# Interface mutations in an antibody Fv against a SulP family sulfate permease

Target, a SulP family sulfate permease from Enterobacterales: MGRWWRYKWITFHPSLTAAAERIFSELLTRCDNYDTIILQWDAVPVLDAGGLNAFLRFTEALTEQQLLVITDIPFQPLKTLARARVKPISGKLNFYASLPEALAALQNN

Starting Fv, with heavy (HC) and light (LC) chains each numbered sequentially: VH: QVKLVQSGAEVKKPGASVKVSCKASGYTFTIHPMAWVRQAPGQGLEWIGEIDPGDGETNYAQKFQGRATMTADTSTSTVYMELSSLRSEDTAVYYCARRQIYGGALAVWGQGTTVTVSS VL: DIQMTQSPSSLSASVGDRVTITCQASQDIDGFLNWYQQKPGKAPKLLIYYASNLQSGVPSRFSGSGSGTDYTFTISSLQPEDIATYYCQQWASDPYTFGGGTKVEIK

All structures and binding outcomes described here are computational predictions, and none comes from an assay.

## The HC CDR3 loop and the LC aromatic residues

In trial 1, the HC Y102F/LC G31F variant should bind the target more tightly than the starting design. HC Phe102 gives up the tyrosine's hydrogen bond to the backbone of target Lys92 but still rests against target Thr59, Val86 and Leu93, a largely nonpolar patch. LC Phe31 reaches target Ala49, where glycine made no stable contact. Elsewhere, HC Glu57 gains a salt bridge to target Lys87, HC Ile101 replaces HC Ile31 against target Lys92, and LC Asp30 stops packing against target Arg83. Added nonpolar contact may explain the gain. This variant becomes the parent, the design on which further mutations are made.

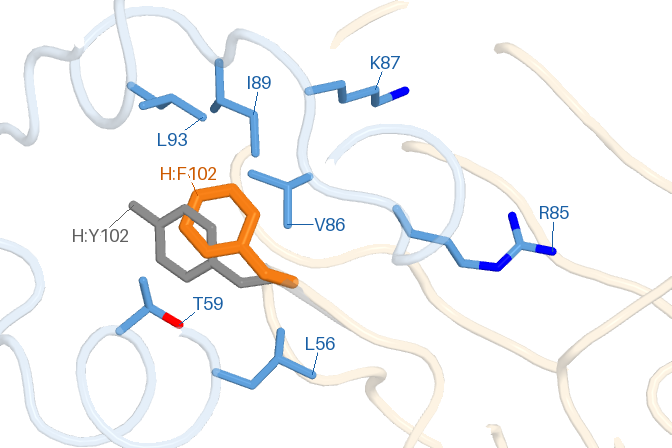
HC Y102F near target Thr59, Val86 and Leu93, with the old side chain in gray, the new one in orange and target residues in blue. Each close-up shows one of several predicted models, with close polar atoms joined by dashes; the description keeps to bonds found in a majority of the models.

In trial 2, predicted binding by the HC I101V/HC F102V/LC F32N/LC N53H variant falls far behind that of the parent. No reliable pose emerges, so the new contacts are unknown. In the parent, HC Ile101 and Phe102 lie against the target, LC Phe32 covers target Leu52, Arg83 and Ala84, and LC Asn53 hydrogen-bonds to target Asn53. Losing both aromatic rings plausibly removes too much buried surface.

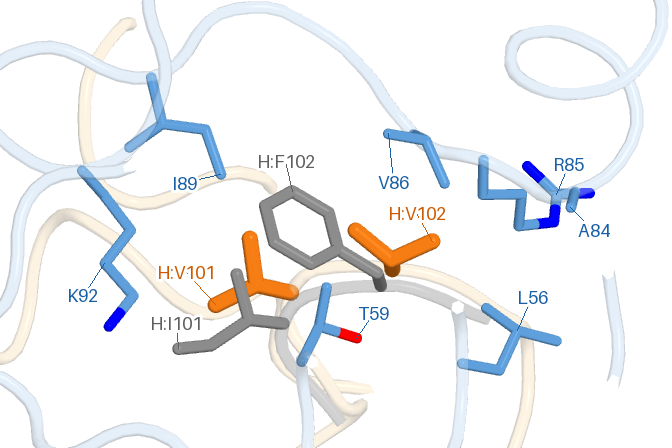
HC I101V/HC F102V, superimposed on the parent's pose, near target Thr59, Val86 and Lys92.

For trial 3, our model suggests that LC F32L/LC Y49L severely hinders recognition of the target. The variant cannot be placed with confidence. LC Tyr49, a framework residue, only grazes target Leu56, Arg57 and Glu60 in the parent, which makes the well-packed LC Phe32 the likelier loss. Hydrophobicity without a flat ring may be insufficient there.

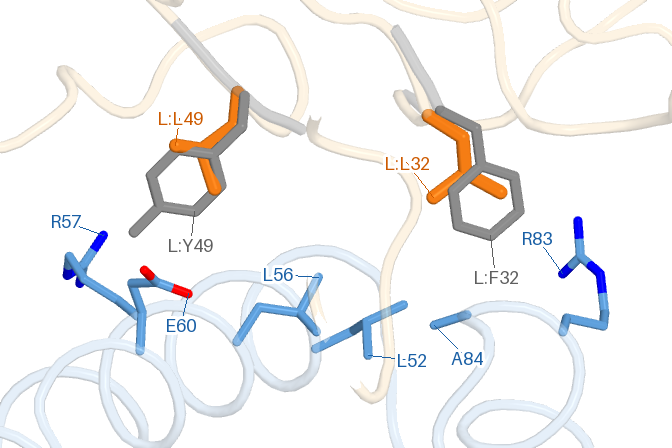
LC F32L/LC Y49L, overlaid on the parent's pose, with target Leu52, Glu60, Arg83 and Ala84.

Trial 4 evaluates HC I31Y/HC Q100S/HC F102Q/HC G103T for its effect on binding, and the computed call is strongly unfavorable. The bound arrangement is uncertain. In the parent, HC Ile31 touches target Glu64 and Ile89, HC Gln100 hydrogen-bonds to target Glu60, and HC Gly103 pairs backbone to backbone with target Ala84. A polar glutamine at HC 102 may suit the nonpolar patch poorly, and threonine may restrict the loop where glycine lets it bend.

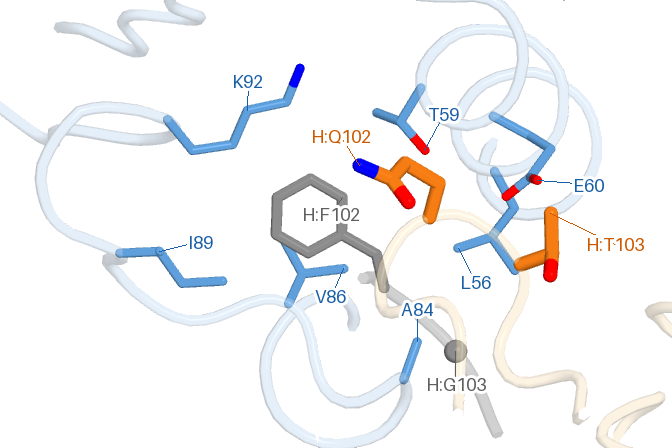
HC F102Q/HC G103T, placed on the parent's pose, beside target Thr59, Ala84 and Val86.

## The charged contacts and LC CDR2

In trial 5, HC T28N/HC P33E, within HC CDR1, is predicted to favor binding to the target. HC Pro33 had no lasting contact, whereas glutamate forms salt bridges with target Arg85 and Lys87, and the bridge from HC Glu57 to that lysine disappears. HC Asn28 keeps the backbone hydrogen bond to target Glu64 but loses the one made by the threonine side chain. Charge pairing with the basic target loop is the more plausible source of the gain. Both mutations are carried forward.

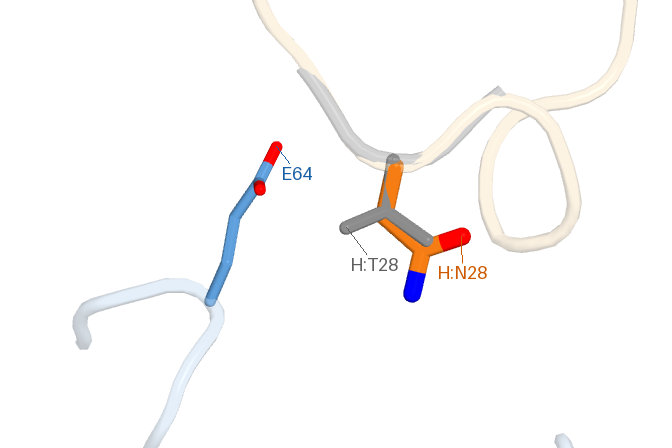
HC T28N beside target Glu64.

Per the model, HC I101L/LC S52Y in trial 6 probably impairs recognition of the target, and by a wide margin. HC Leu101 retains contact with target Lys92 and adds target Ile89. LC Tyr52 exchanges the serine's hydrogen bond to target Asn53 for packing against it, and bonds to the backbone of target Ala49. However, HC Ile31 parts from target Glu64, and LC Phe32 from target Leu52. The new side chains may unsettle the wider fit, but the contacts do not fully explain so large a drop.

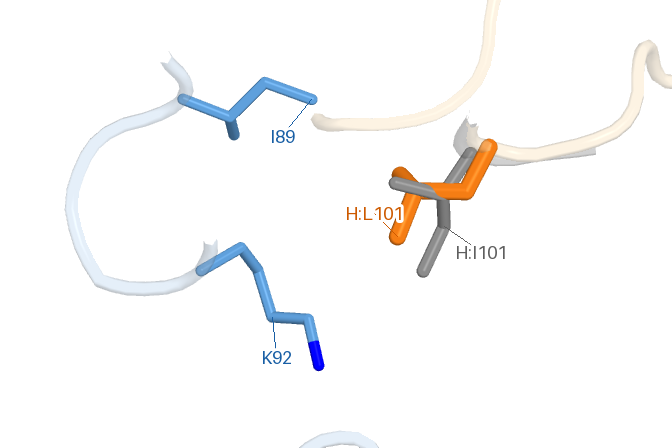
HC I101L with target Ile89 and Lys92.

In trial 7, the HC D52W/HC R99Q/LC Y49K/LC N53D variant should bind much less tightly than the parent. It adopts a different pose, with HC Trp52 against target Phe75, Leu78, Lys79 and Ala82, and LC Asp53 bonded to target Ser90 instead of target Asn53. The salt bridge from HC Asp52 to target Lys87 is gone, as is the packing of LC Tyr49 against target Glu60. Neither HC Gln99 nor LC Lys49 holds a contact. Any relief from removing HC Arg99 from beside the like-charged target Arg85 appears to be outweighed.

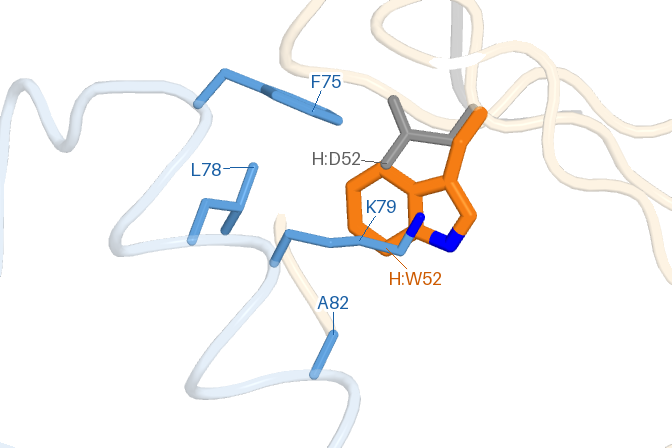
HC D52W near target Phe75, Leu78, Lys79 and Ala82, with the parent superimposed on the variant's pose.

In trial 8, modelled binding by the HC N28T/HC Q100K/LC W91Y/LC Y96F variant surpasses that of the parent. Restored HC Thr28 recovers its side-chain hydrogen bond to target Glu64, and HC Lys100 adds a salt bridge to target Glu60 while preserving the glutamine's packing. LC Tyr91 loses the tryptophan's contact with target Ala84, but it and LC Phe96 still lie against target Arg85. That arginine gains hydrogen bonds with the backbones of LC Tyr91, LC Ala92 and HC Gly103, loses its salt bridges to HC Glu33 and Glu50, and is no longer close to HC Arg99. The new charge pair and the reseated arginine may both contribute. This variant becomes the parent.

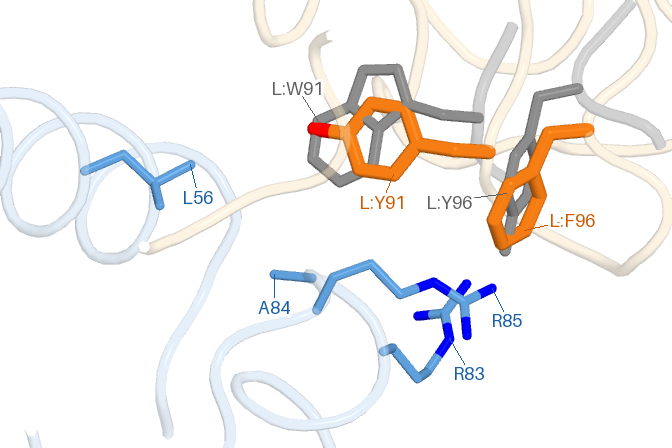
LC W91Y/LC Y96F around target Ala84 and Arg85.

For trial 9, our model suggests that LC N53Y/LC F96K greatly hinders recognition of the target. No dependable complex is obtained. In the parent, LC Asn53 hydrogen-bonds to target Asn53 and Arg57, and LC Phe96 flanks target Arg85. Tyrosine may be too large for the polar site, and lysine would bring a positive charge close to target Arg85.

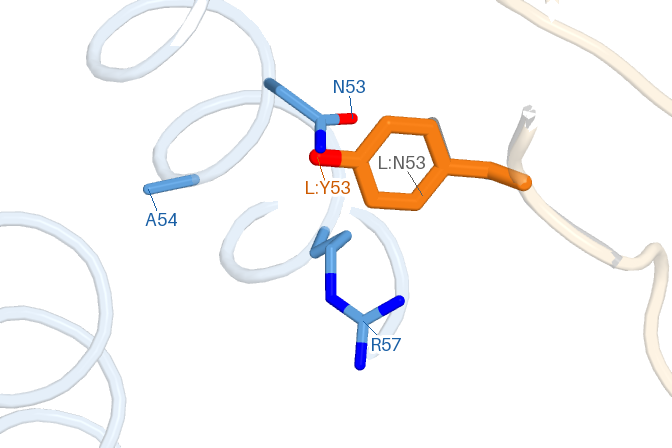
LC N53Y, overlaid on the parent's pose, near target Asn53, Ala54 and Arg57.

Trial 10 evaluates HC E33A/LC Y49L/LC S52R/LC F96Y, and the predicted effect on binding is highly unfavorable. HC Ala33 cannot keep the salt bridge to target Lys87, and LC Leu49 lacks the tyrosine's contact with target Glu60. LC Arg52 merely brushes target Ala49 and Gly50, much as serine brushed target Asn53. LC Tyr96 adds a hydrogen bond to target Arg85, which apparently cannot make up for the losses.

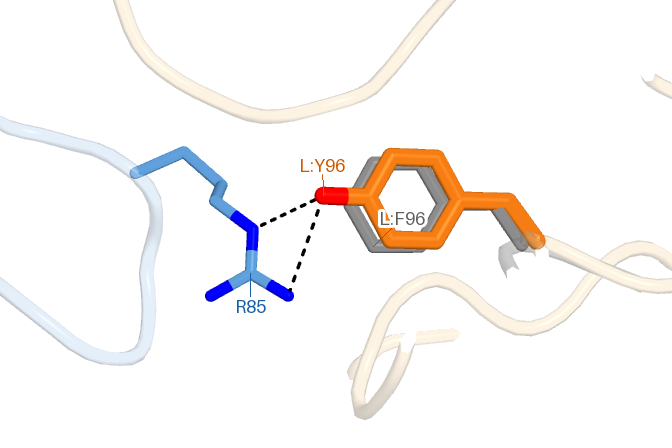
LC F96Y beside target Arg85.

## HC CDR3 and its neighbours

In trial 11, HC K100Y/HC G104T, within HC CDR3, is expected to strongly disfavor binding. The model settles on no convincing pose. Tyrosine cannot reproduce the salt bridge from HC Lys100 to target Glu60. HC Gly104 lies just within reach of target Ala84 and Arg85 in the parent, so a branched side chain there may crowd the interface.

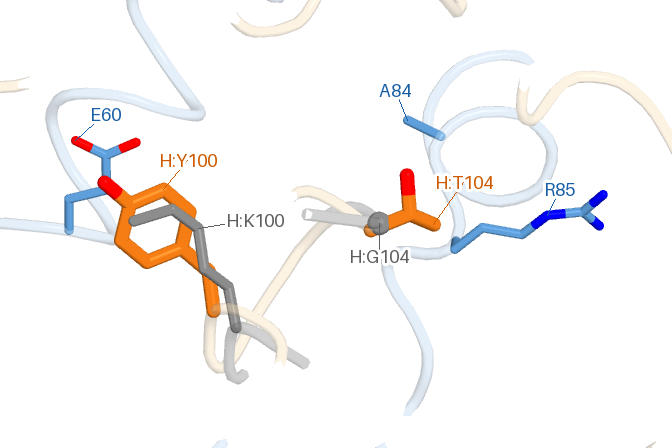
HC K100Y/HC G104T with target Glu60, Ala84 and Arg85.

Per the model, HC F102G/LC A92T in trial 12 probably causes a large loss of recognition. The variant's placement is unresolved. Glycine removes the entire side chain that covered target Thr59, Val86 and Leu93. LC Ala92 bonds to target Arg85 through its backbone, which threonine could in principle also do, so the missing ring is the more likely cause.

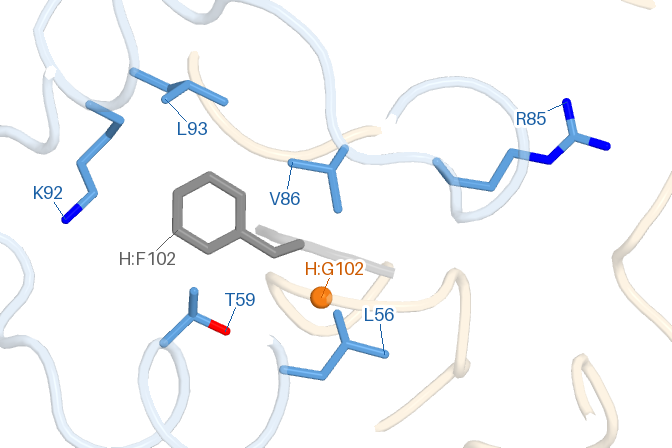
HC F102G, superimposed on the parent's pose, facing target Thr59, Val86 and Leu93.

In trial 13, the HC T28N/HC F102R variant should bind far less tightly than the parent. HC Arg102 still touches target Thr59 and hydrogen-bonds to the backbones of target Thr59 and Lys92, but leaves target Val86 and Leu93. HC Asn28 and Ile31 lose hold of target Glu64, and HC Lys100 and LC Tyr49 no longer pack against target Glu60. Because HC T28N was part of a predicted improvement in trial 5, suspicion falls on the arginine, whose polar bonds seem a poor substitute for nonpolar burial.

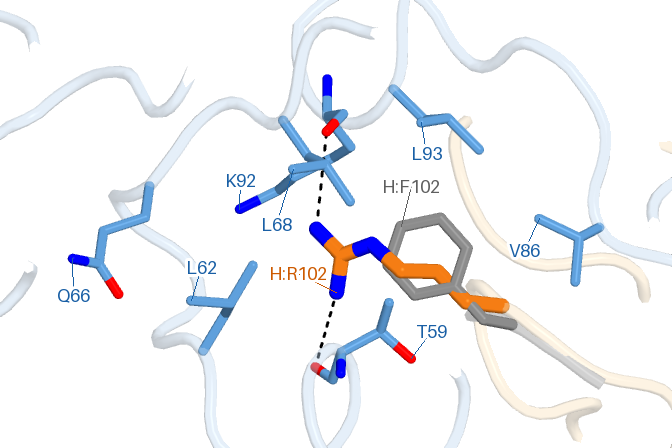
HC F102R among target Thr59, Val86, Lys92 and Leu93.

In trial 14, computed binding by the HC G103D/LC F32Y variant trails that of the parent by a long way. There is no trustworthy pose to inspect. Aspartate adds bulk and charge where the backbone of HC Gly103 meets that of target Arg85. Tyrosine adds a hydroxyl to the ring that lay against target Leu52, Arg83 and Ala84. Either could disturb a close fit.

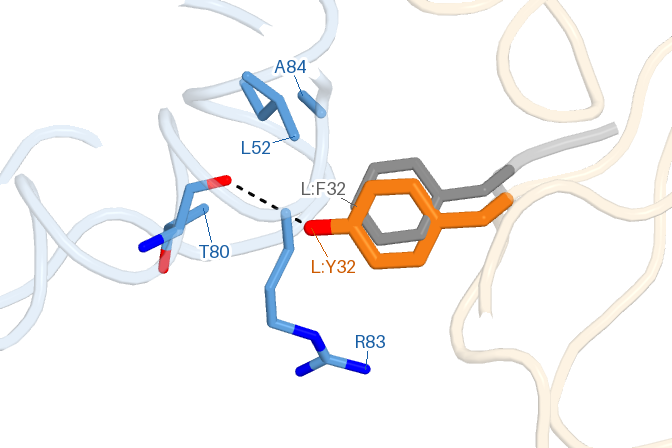
LC F32Y near target Leu52, Thr80, Arg83 and Ala84.

## The CDR1 loops and adjoining contacts

For trial 15, our model suggests that HC Y27L/LC D30Y hinders recognition of the target. LC Tyr30 leans against target Arg83 but forfeits the aspartate's salt bridge to it. HC Leu27 loses the tyrosine's glancing contact with target Glu64, which also loses its bond to the HC Thr28 backbone while gaining a hydrogen bond with HC His32 and a salt bridge with HC Arg98. These replacements may soften the loss.

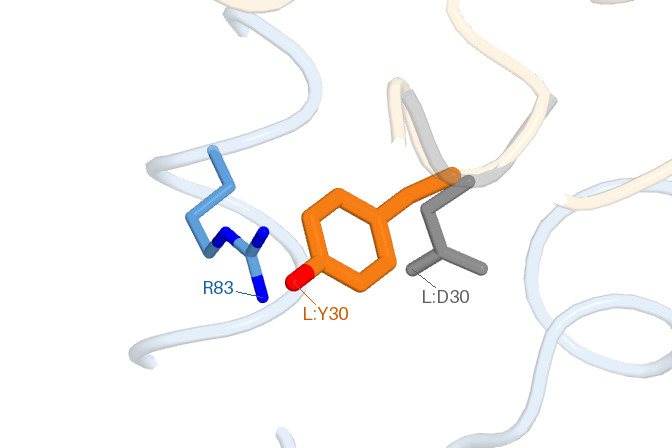
LC D30Y beside target Arg83.

Trial 16 evaluates HC G103P/LC F32L, and the computed call is strongly unfavorable. The complex is too uncertain to assign contacts. Proline constrains the backbone and lacks an amide hydrogen, so it may break the pairing of HC Gly103 with target Arg85. Leucine, as in trial 3, removes the ring that covered target Leu52, Arg83 and Ala84.

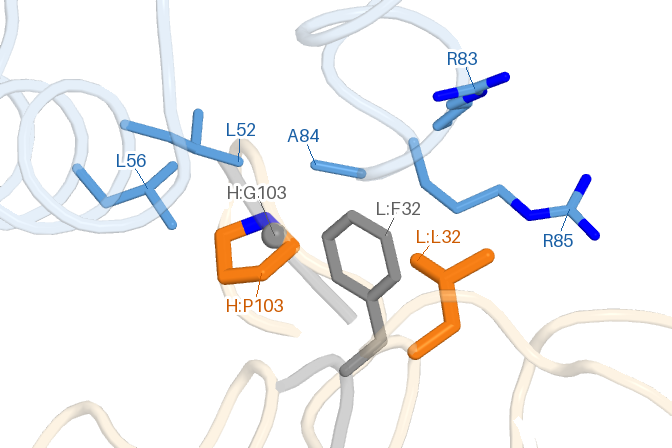
HC G103P/LC F32L with target Leu52, Arg83, Ala84 and Arg85.

In trial 17, HC Y27I/LC N53W, within the binding loops, is predicted to disfavor binding heavily. No well-defined pose results. HC Tyr27 only skims target Glu64 in the parent, whereas LC Asn53 hydrogen-bonds to target Asn53 and Arg57. A bulky indole probably cannot stand in for that small amide.

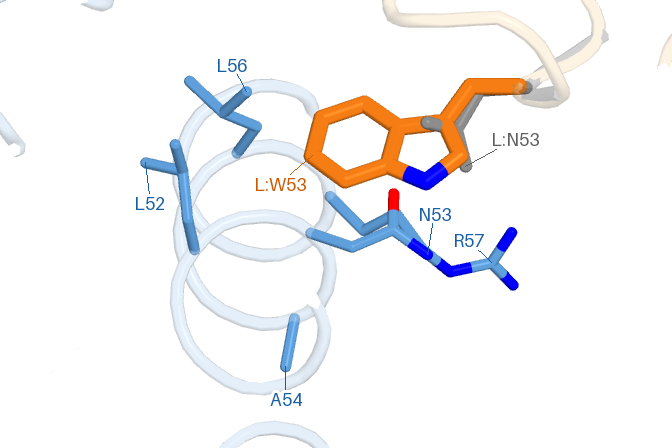
LC N53W, placed on the parent's pose, near target Asn53, Leu56 and Arg57.

## The interface as a whole

The best design is the trial 8 variant, which is predicted to bind far better than the starting Fv and has a confidently modelled interface. It carries HC P33E/HC Q100K/HC Y102F/LC G31F/LC W91Y/LC Y96F, with HC 28 back at its original threonine.

Its sequence: VH: QVKLVQSGAEVKKPGASVKVSCKASGYTFTIHEMAWVRQAPGQGLEWIGEIDPGDGETNYAQKFQGRATMTADTSTSTVYMELSSLRSEDTAVYYCARRKIFGGALAVWGQGTTVTVSS VL: DIQMTQSPSSLSASVGDRVTITCQASQDIDFFLNWYQQKPGKAPKLLIYYASNLQSGVPSRFSGSGSGTDYTFTISSLQPEDIATYYCQQYASDPFTFGGGTKVEIK

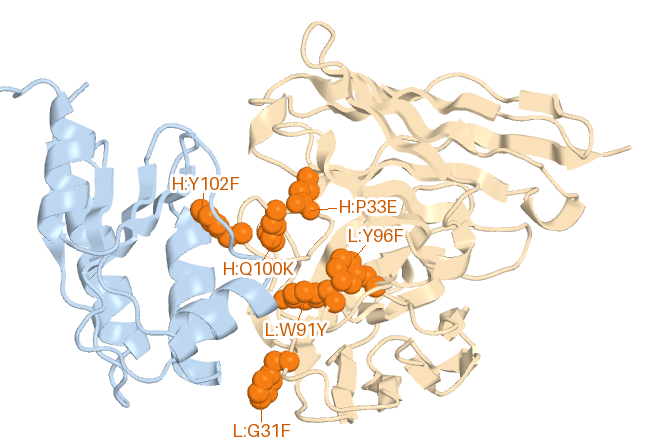
The whole final complex, with the target in pale blue, the binder in pale orange and side chains that differ from the start as orange spheres.

Every trial combines mutations, so preferences at single positions are inferences. The predictions favor phenylalanine at HC 102, against target Thr59, Val86 and Leu93, and at LC 32, against target Leu52, Arg83 and Ala84. LC Phe31, Tyr49 and Tyr50 extend this aromatic surface along the target helix running from Ala49 to Glu60, while LC Tyr91 and Phe96, helped by nearby backbone groups, hold target Arg85.

Around these rings, the predictions favor complementary charges: HC Glu33 and Asp52 for target Lys87, HC Lys100 for target Glu60, and LC Asp30 for target Arg83. Small polar side chains suit HC 28, facing target Glu64, and LC 53, facing target Asn53 and Arg57, while isoleucines at HC 31 and 101 supply packing near target Lys92. By the same predictions, the changes to avoid are nonaromatic residues at HC 102, replacement of LC Phe32 or Tyr49, side chains on HC Gly103 or Gly104, bulky residues at LC 52 or 53, and removal of the charges that pair with target Glu60, Arg83 and Lys87.